The target is a bacterial DUF86 domain-containing protein.

Target sequence: MRPEDTVRLRHLTEAATKAIGYSTDRTRADLDSDELLRLGLTKLVEIVGEAAKQVSPEVRTSYPEVPWTAAARMRDRLIHHYFDINLDLLWQTVTTDLPQLLAALPDIDDADPDLV

Starting binder, a nanobody numbered sequentially along its chain: QVQLQESGGGLVQAGGSLRLSCAASGRTSNTVLMGWFRQAPGKEREFVAAIVVRNGFTNYADSVKGRFTISRDNAKNTVYLQMNSLKPEDTAVYYCAALVVINPSDTEWYWGQGTQVTVSS

This is the structural model for those sequences.
Amino acid sequence: MRPEDTVRLRHLTEAATKAIGYSTDRTRADLDSDELLRLGLTKLVEIVGEAAKQVSPEVRTSYPEVPWTAAARMRDRLIHHYFDINLDLLWQTVTTDLPQLLAALPDIDDADPDLV
Amino acid sequence: QVQLQESGGGLVQAGGSLRLSCAASGRTSNTVLMGWFRQAPGKEREFVAAIVVRNGFTNYADSVKGRFTISRDNAKNTVYLQMNSLKPEDTAVYYCAALVVINPSDTEWYWGQGTQVTVSS
């Protein structure tokens, strides 16, 4: 895998993991009442979508089980709705779609984070 | 079904270190994330750190970044949290958590019982 693709997968993974973590113990209604949560999750989903768009065709072809197109469209679906964020869609993305995406990601050999 | 057992909590002076462990058992093959959350008295449970099982990438809350390190022992299905430079603000019950994909449309968090970490000034 090329270094550029590893960086993109790292950015995707980090953003998805943060979004999932910040949504834990929260509810859909919190997206209406907590502006910081709403804006933060929206930004993290945009980062996931942008990283997915930038993964090379070679990686996409090598790992067809990953929903690259759906991940890449996450950002576009949020923006397209009148510059207001579709909060039902945002919630579904964070609580269902991002975990599924993480489960499908390629195994990366440089993923040894503990050098202690 | 995933069962999680934490250990390693205790009382420590500010500036000190602790290492938490979390052993996972049961149906662990569909686990996406393992990590740690914490809850101080009167506060909501907050994210601390997670490791993505598939690729080993880690994430940290800003408040612990640079002080805490999460790691996973692939052979033992065990996740560790090394906590250095501890502050009184780190005092909380620490929960191990695993996010599991149950089916294509459904995910669920599993939680340990929690372990108390108390940092004295």

All structures and outcomes described here are model predictions, and none has been checked by experiment.

## Design 1: R54K

R54K in CDR2 scores about level with the starting design, which serves as the template. The arginine donates a hydrogen bond to the backbone of target L105, whereas lysine only brushes L102, A103 and the loop from L105 to I108. The positive charge is conserved, and the hydrogen bond appears dispensable. The template keeps R54.

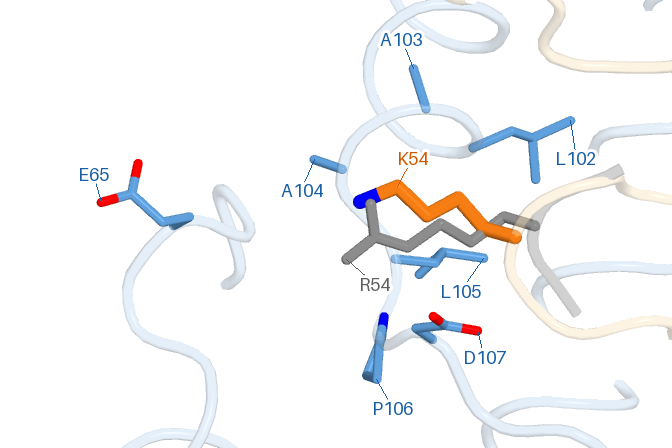
R54K beside target L102, A103 and L105 to D107, with the old side chain gray, the new one orange and target residues blue. Here and below, any dashes link polar atoms that lie close in one sampled model; a bond that most other predictions lack is treated as absent in the text.

## Design 2: N55H+F57H

N55H+F57H, both in CDR2, underperforms badly in silico. In the template, N55 hydrogen-bonds to target T13, and F57 lies against target R10, T13 and I108. With the histidines, the model cannot place the binder reliably. An imidazole has different hydrogen-bonding geometry from an amide and is more polar than a phenyl ring, so either change could be responsible. Both are discarded.

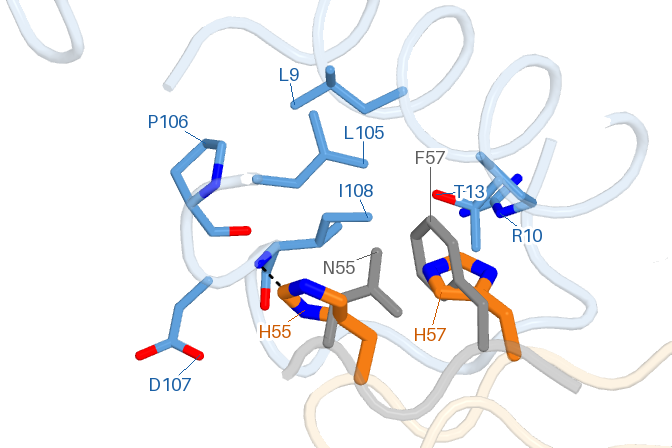
N55H+F57H with target L9, R10, T13 and I108.

## Design 3: S105N

S105N in CDR3 makes no appreciable difference to predicted binding. Serine and asparagine alike only graze target T96 and Q100. Exchanging small polar residues at the rim of an interface often has little consequence, and the template stays as it is.

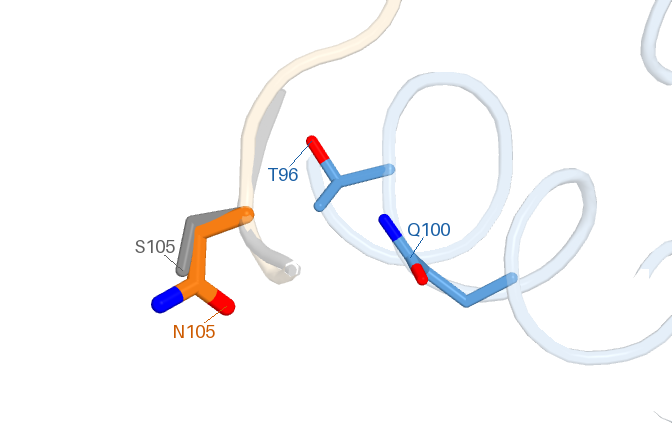
S105N near target T96 and Q100.

## Design 4: N103H

For N103H in CDR3, the predicted effect is neutral. N103 hydrogen-bonds to target Q100 through its backbone, while histidine leaves only a faint contact there. That bond evidently contributes little in the model. The change is not adopted.

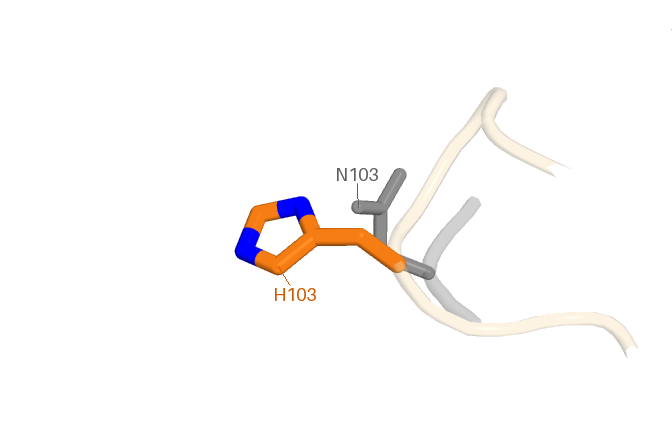
N103H, with no target residue close enough to be drawn.

## Design 5: N59Q+T107D

N59Q+T107D is predicted to impair binding severely. N59 in CDR2 hydrogen-bonds to the backbone of target E14 and rests against T17 and K18. T107 in CDR3 bonds to the backbone of target T95 and contacts P99.

The variant has no dependable binding mode. Glutamine may overshoot the site that asparagine fits, and aspartate brings charge to a partly nonpolar patch, but their effects cannot be separated. Neither is kept.

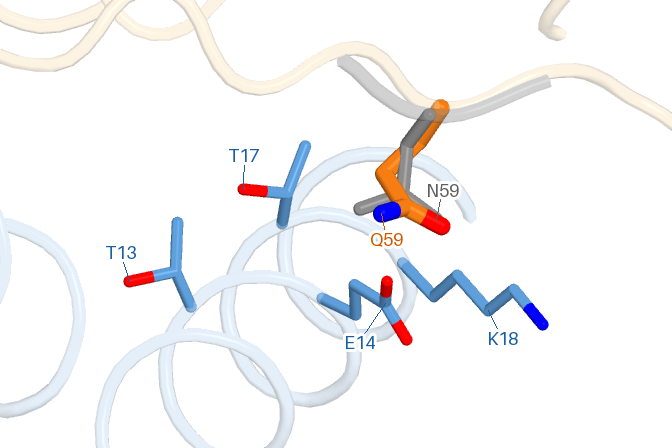
N59Q with target T13, E14, T17 and K18.

## Design 6: F57Q+L99I

F57Q+L99I scores below the template. Q57 still lies against target R10 and T13 and forms hydrogen bonds to both, but gives up the phenylalanine's contact with I108. In CDR3, I99 touches target I20 and P99, as leucine does.

Elsewhere, binder V32 and N55 gain contacts, while binder L33 leaves target I20 and L102 and binder N59 loses its bond to E14. The new hydrogen bonds apparently fail to repay these losses, and the pair is dropped.

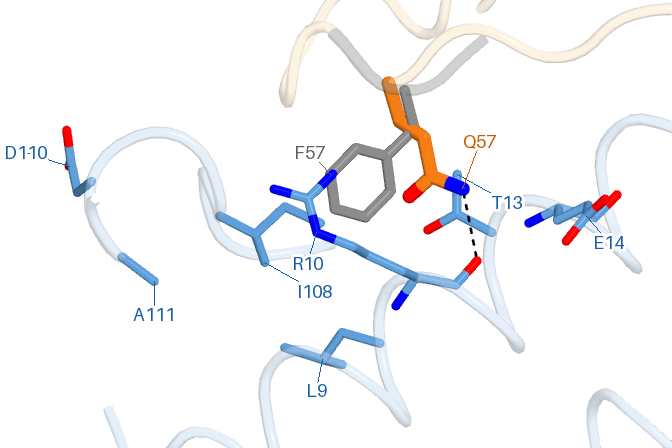
F57Q with target L9, R10, T13, E14 and I108.

## Design 7: L33V+G56L

With L33V+G56L, the nanobody is less likely to bind, by the model. L33 in CDR1 spans target T17, I20 and L102, whereas the shorter valine scarcely reaches L102. Position 56 in CDR2 has no lasting target contact as glycine or leucine, although replacing a glycine can strain a turn. Lost packing and altered loop shape are both plausible causes. The template is unchanged.

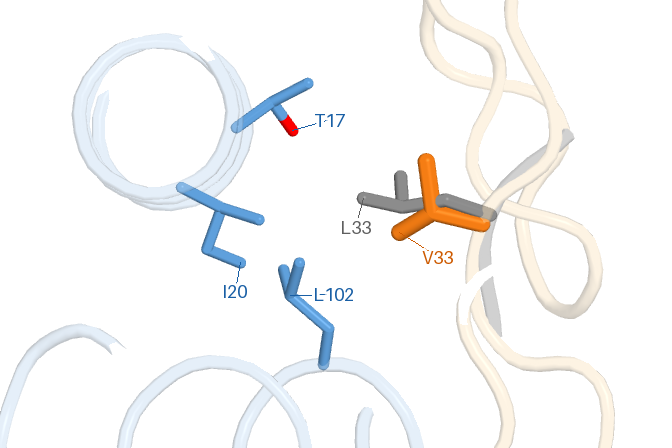
L33V with target T17, I20 and L102.

## Design 8: M34V

M34V in CDR1 outperforms the template in silico. Neither side chain makes a steady contact with the target. Position 34 usually points into the nanobody core, so a smaller, β-branched residue may adjust how the loops sit.

Binder F57 gains a contact with target L9, and binder D62 forms a salt bridge with target K18. Meanwhile, binder L33 loosens its hold on T17, I20 and L102, which suggests that close packing there is not essential. This design becomes the template.

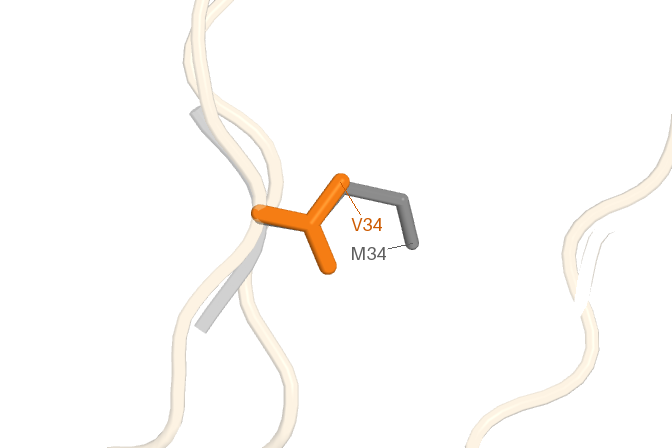
M34V, with no target residue near enough to be shown.

## Design 9: G56K+N59K

The predicted effect of G56K+N59K is negative. K56, like the glycine, stays clear of the target. K59 abandons the asparagine's site at target E14, T17 and K18, instead bonding to the backbone of Y22 and forming a salt bridge with D25.

The whole binder shifts. It picks up some contacts, but its V32 leaves target L102 and its F37 leaves target G21 and T24. A new salt bridge may be poor compensation for displacing the rest of an interface. Both changes are set aside.

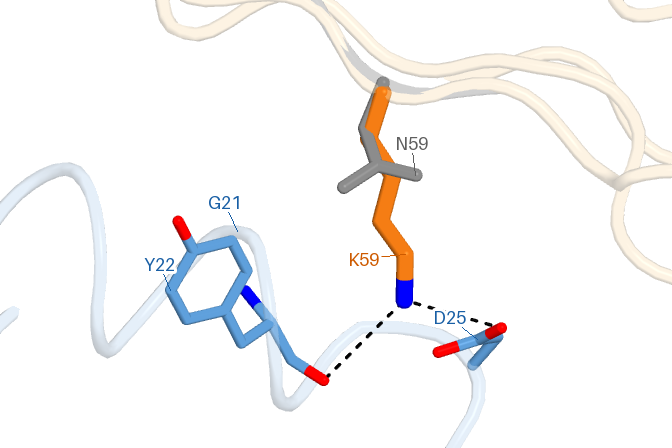
N59K with target G21, Y22 and D25, the old binder laid onto the new pose.

## Design 10: V52I+D106N

V52I+D106N underperforms the template in silico. V52 in CDR2 touches target T13 and L102, but isoleucine, despite its extra carbon, retains only T13. In CDR3, N106 just approaches target Q100, where the aspartate has no regular contact. The salt bridge from binder D62 to target K18 also disappears. Added bulk at 52 may disturb the fit, though the loss of charge at 106 could matter too. The template keeps V52 and D106.

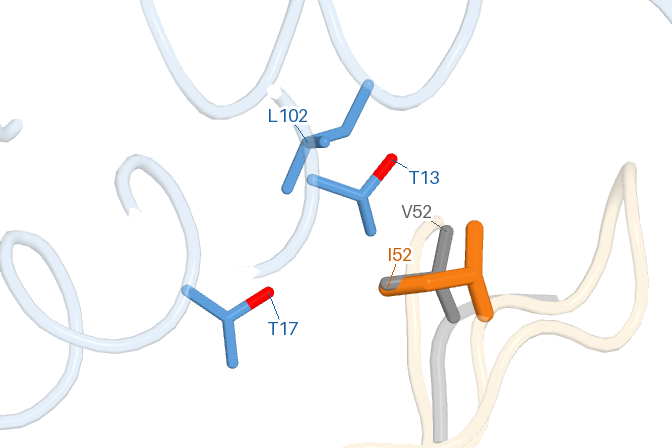
V52I with target T13, T17 and L102.

## Design 11: T31I+R54K

T31I+R54K is predicted to improve binding. Position 31 in CDR1 has no steady target contact before or after. At 54, the arginine's contact with target L105 gives way to a backbone-to-backbone hydrogen bond with target I108. Binder N55 also settles against I108, while the salt bridge between binder D62 and target K18 is lost.

CDR2 thus seems better aligned with the target loop. Because R54K alone is neutral in design 1, the gain may depend on I31, on the inherited V34, or on the combination. Both changes enter the template.

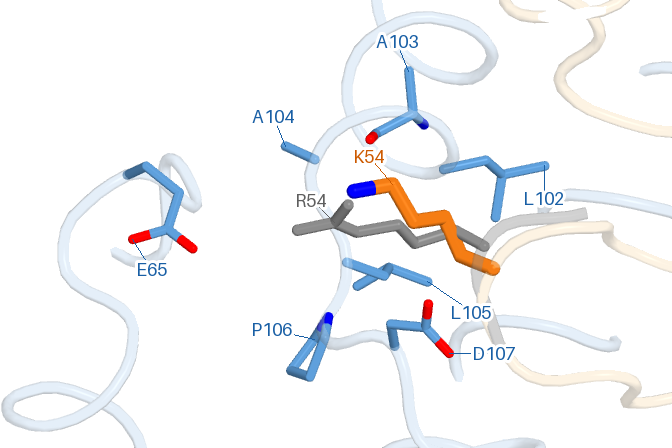
R54K with target L102, A103 and L105 to D107.

## Design 12: L99Y

L99Y scores far below the template. Leucine fits against target I20 and P99, nonpolar residues on separate helices. With tyrosine, the model finds no convincing arrangement of the complex. A rigid aromatic ring with a hydroxyl tip is probably the wrong shape and size for this space. L99 stays.

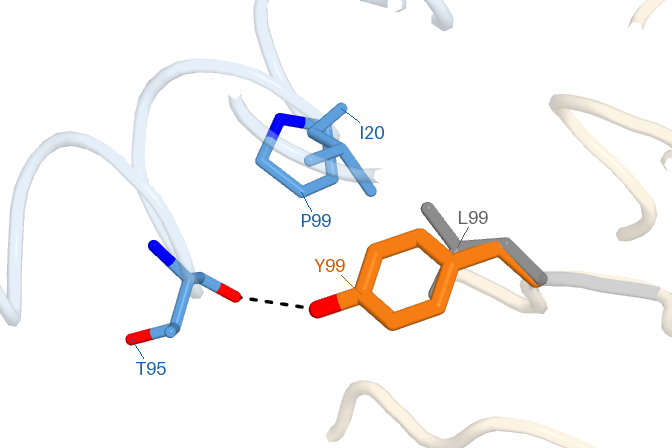
L99Y with target I20, T95 and P99.

## Design 13: L33V+N59Y

L33V+N59Y leaves the nanobody much less likely to bind, by the model. In this template, L33 only skims target T17, I20 and L102, while N59 sits against target E14, T17 and K18. The variant's placement is too uncertain to assign new contacts.

Tyrosine may crowd the helix. However, L33V is also present in the weaker design 7, so it cannot be cleared of blame. Neither change is retained.

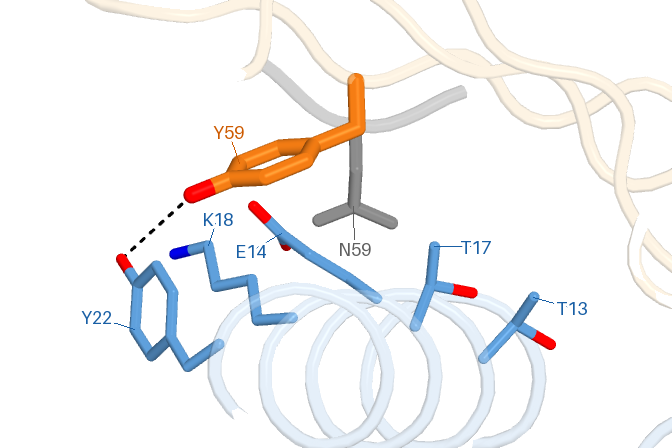
N59Y with target T13, E14, T17, K18 and Y22.

## Design 14: N55S

N55S has a large negative predicted effect. Asparagine links a helix and a loop of the target by hydrogen-bonding to T13 and leaning on I108. Serine loses the bond and makes only glancing contact with target P106 to I108. The backbone bond from binder K54 to I108 goes as well.

Serine can form hydrogen bonds, but it seems too short for this one. Together with design 2, this suggests that the amide's particular reach and geometry matter. N55 remains in the template.

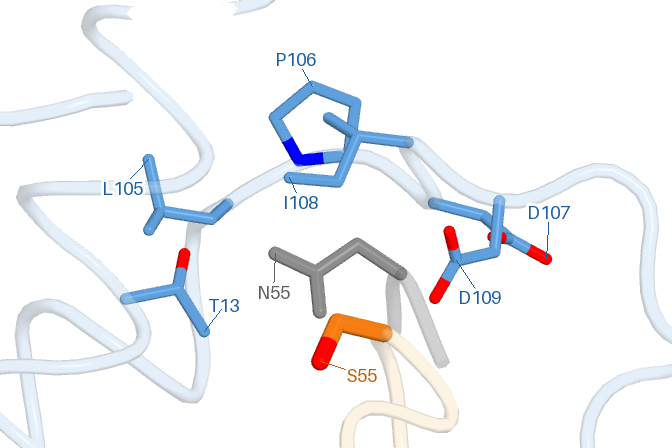
N55S with target T13 and the stretch from L105 to D109.

## Design 15: A50L

A50L in CDR2 is predicted to impair binding substantially. Alanine sits just within reach of target T17, and leucine presses directly against it. Binder F57 gains a contact with target E14, but binder F47 loses G21, V52 loses T13, and K54 loses its backbone bond to I108.

The larger side chain probably acts as a wedge, improving its own contact while prising its neighbors away. The template keeps alanine.

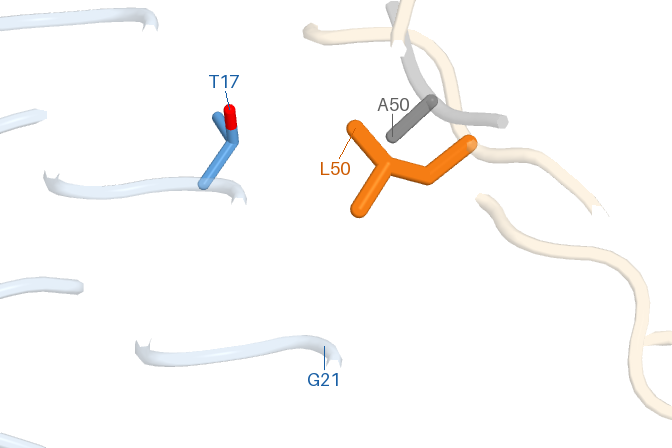
A50L with target T17 and G21.

## Design 16: L33W+G56N

L33W+G56N falls well below the template in silico. Tryptophan covers target T17, I20 and G21, replacing the light touch of leucine, and N56 comes to the edge of target D109. Binder K54 gains a contact with target D107, but binder V32 parts from L102 and N59 from E14.

The indole may be another wedge. Yet every design that replaces G56 has also fared worse, always alongside a second change, so the cause remains open. Both changes are rejected.

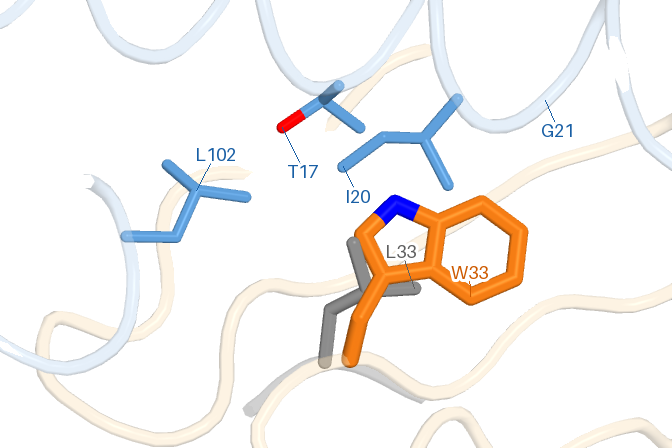
L33W with target T17, I20, G21 and L102.

## Design 17: I102V+T107P

I102V+T107P, both in CDR3, scores above the template. Position 102 has no steady target contact with either side chain. At 107, proline gives up the threonine's hydrogen bond to the backbone of target T95 and nestles against T96 and P99. Binder V101 also gains a contact with target Q100.

Proline offers a compact nonpolar surface and restricts the backbone, which may hold CDR3 in a suitable shape. This comparison alone cannot divide the credit between the changes. Both are carried into the template.

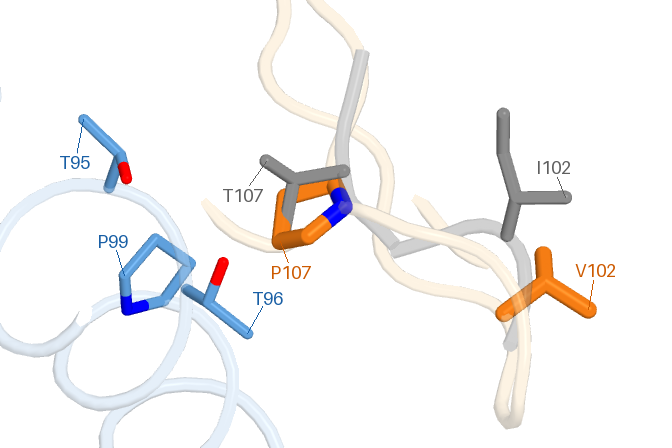
I102V+T107P with target T95, T96 and P99.

## Design 18: P107T

The reversion P107T is predicted to impair binding. Threonine keeps the contact with target P99 but loses T96, and its earlier bond to T95 does not return. Binder V101 withdraws from target Q100, and a salt bridge between framework R72 and target D109 is lost.

Since V102 is still present, this comparison isolates a benefit of proline, probably through both packing and loop shape. P107 is retained.

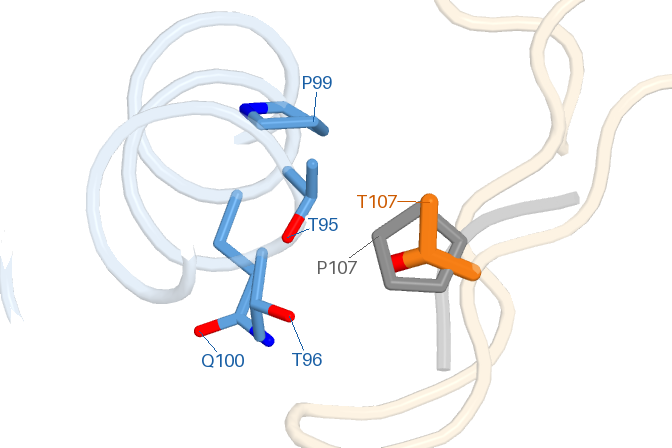
P107T with target T95, T96, P99 and Q100.

## Design 19: L99I

L99I underperforms the template by a wide margin in silico. Leucine lies snugly against target I20 and P99, whereas isoleucine hardly meets them. Binder K54 gains a bond to the backbone of target A103, and binder P104 gains a contact with Q100. However, binder V101 loses Q100, and binder R72 loses its salt bridge to target D109.

The two isomers have the same volume, but isoleucine branches closer to the backbone. Along with designs 6 and 12, this suggests that position 99 needs leucine's shape as well as its hydrophobicity. The template keeps L99.

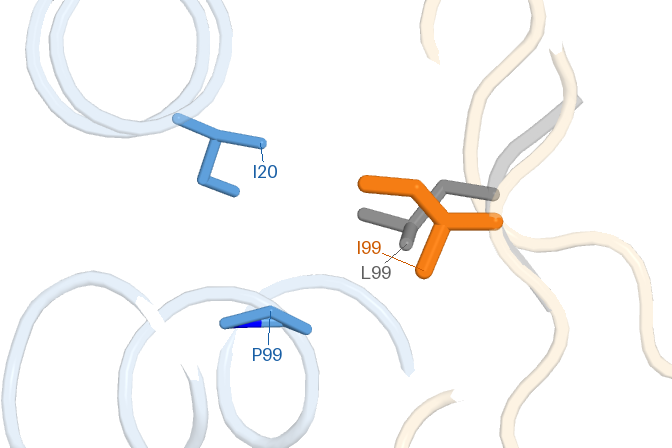
L99I with target I20 and P99.

## What the target wants from a binder

The best design overall is design 17, which carries T31I+M34V+R54K+I102V+T107P. It scores far above the starting nanobody, and its interface is predicted with confidence.

Final sequence: QVQLQESGGGLVQAGGSLRLSCAASGRTSNIVLVGWFRQAPGKEREFVAAIVVKNGFTNYADSVKGRFTISRDNAKNTVYLQMNSLKPEDTAVYYCAALVVVNPSDPEWYWGQGTQVTVSS

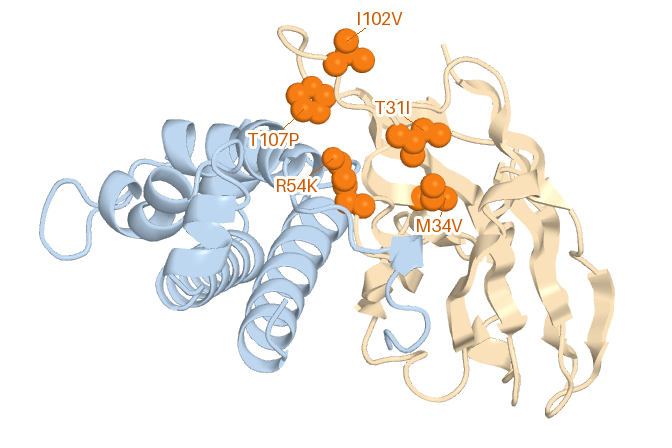
The whole final complex, with the target pale blue, the binder pale orange and the side chains that differ from the start as orange spheres.

Along the target helix from L9 to K18, the predictions favor a closely fitted CDR2. The clearest preferences are a small residue at binder position 50, facing target T17, and asparagine at 55, bonding to target T13. Paired changes also point, less firmly, to valine at 52, phenylalanine at 57 and asparagine at 59. Binder K54 adds a backbone bond to target I108, although lysine alone brings no predicted gain.

On the target patch formed by I20 and T96 to A103, the model favors nonpolar side chains of the right shape, especially leucine at binder position 99 and proline at 107. Binder V32, V101 and W109 complete this surface. In the framework, F37, F47 and W111 cover target G21, Y22 and T24, while R45 and R72 pair with target D25 and D109. These supporting positions are not varied, so their preferences are untested. Valine at binder position 34 is favored without touching the target.

The predictions argue against extra bulk at binder positions 50 and 99, β-branching at 99 and shortening at 55. With less certainty, they also discourage lengthening N59 or replacing L33 or G56. Against this target, a new contact is generally not predicted to help when it displaces the contacts around it.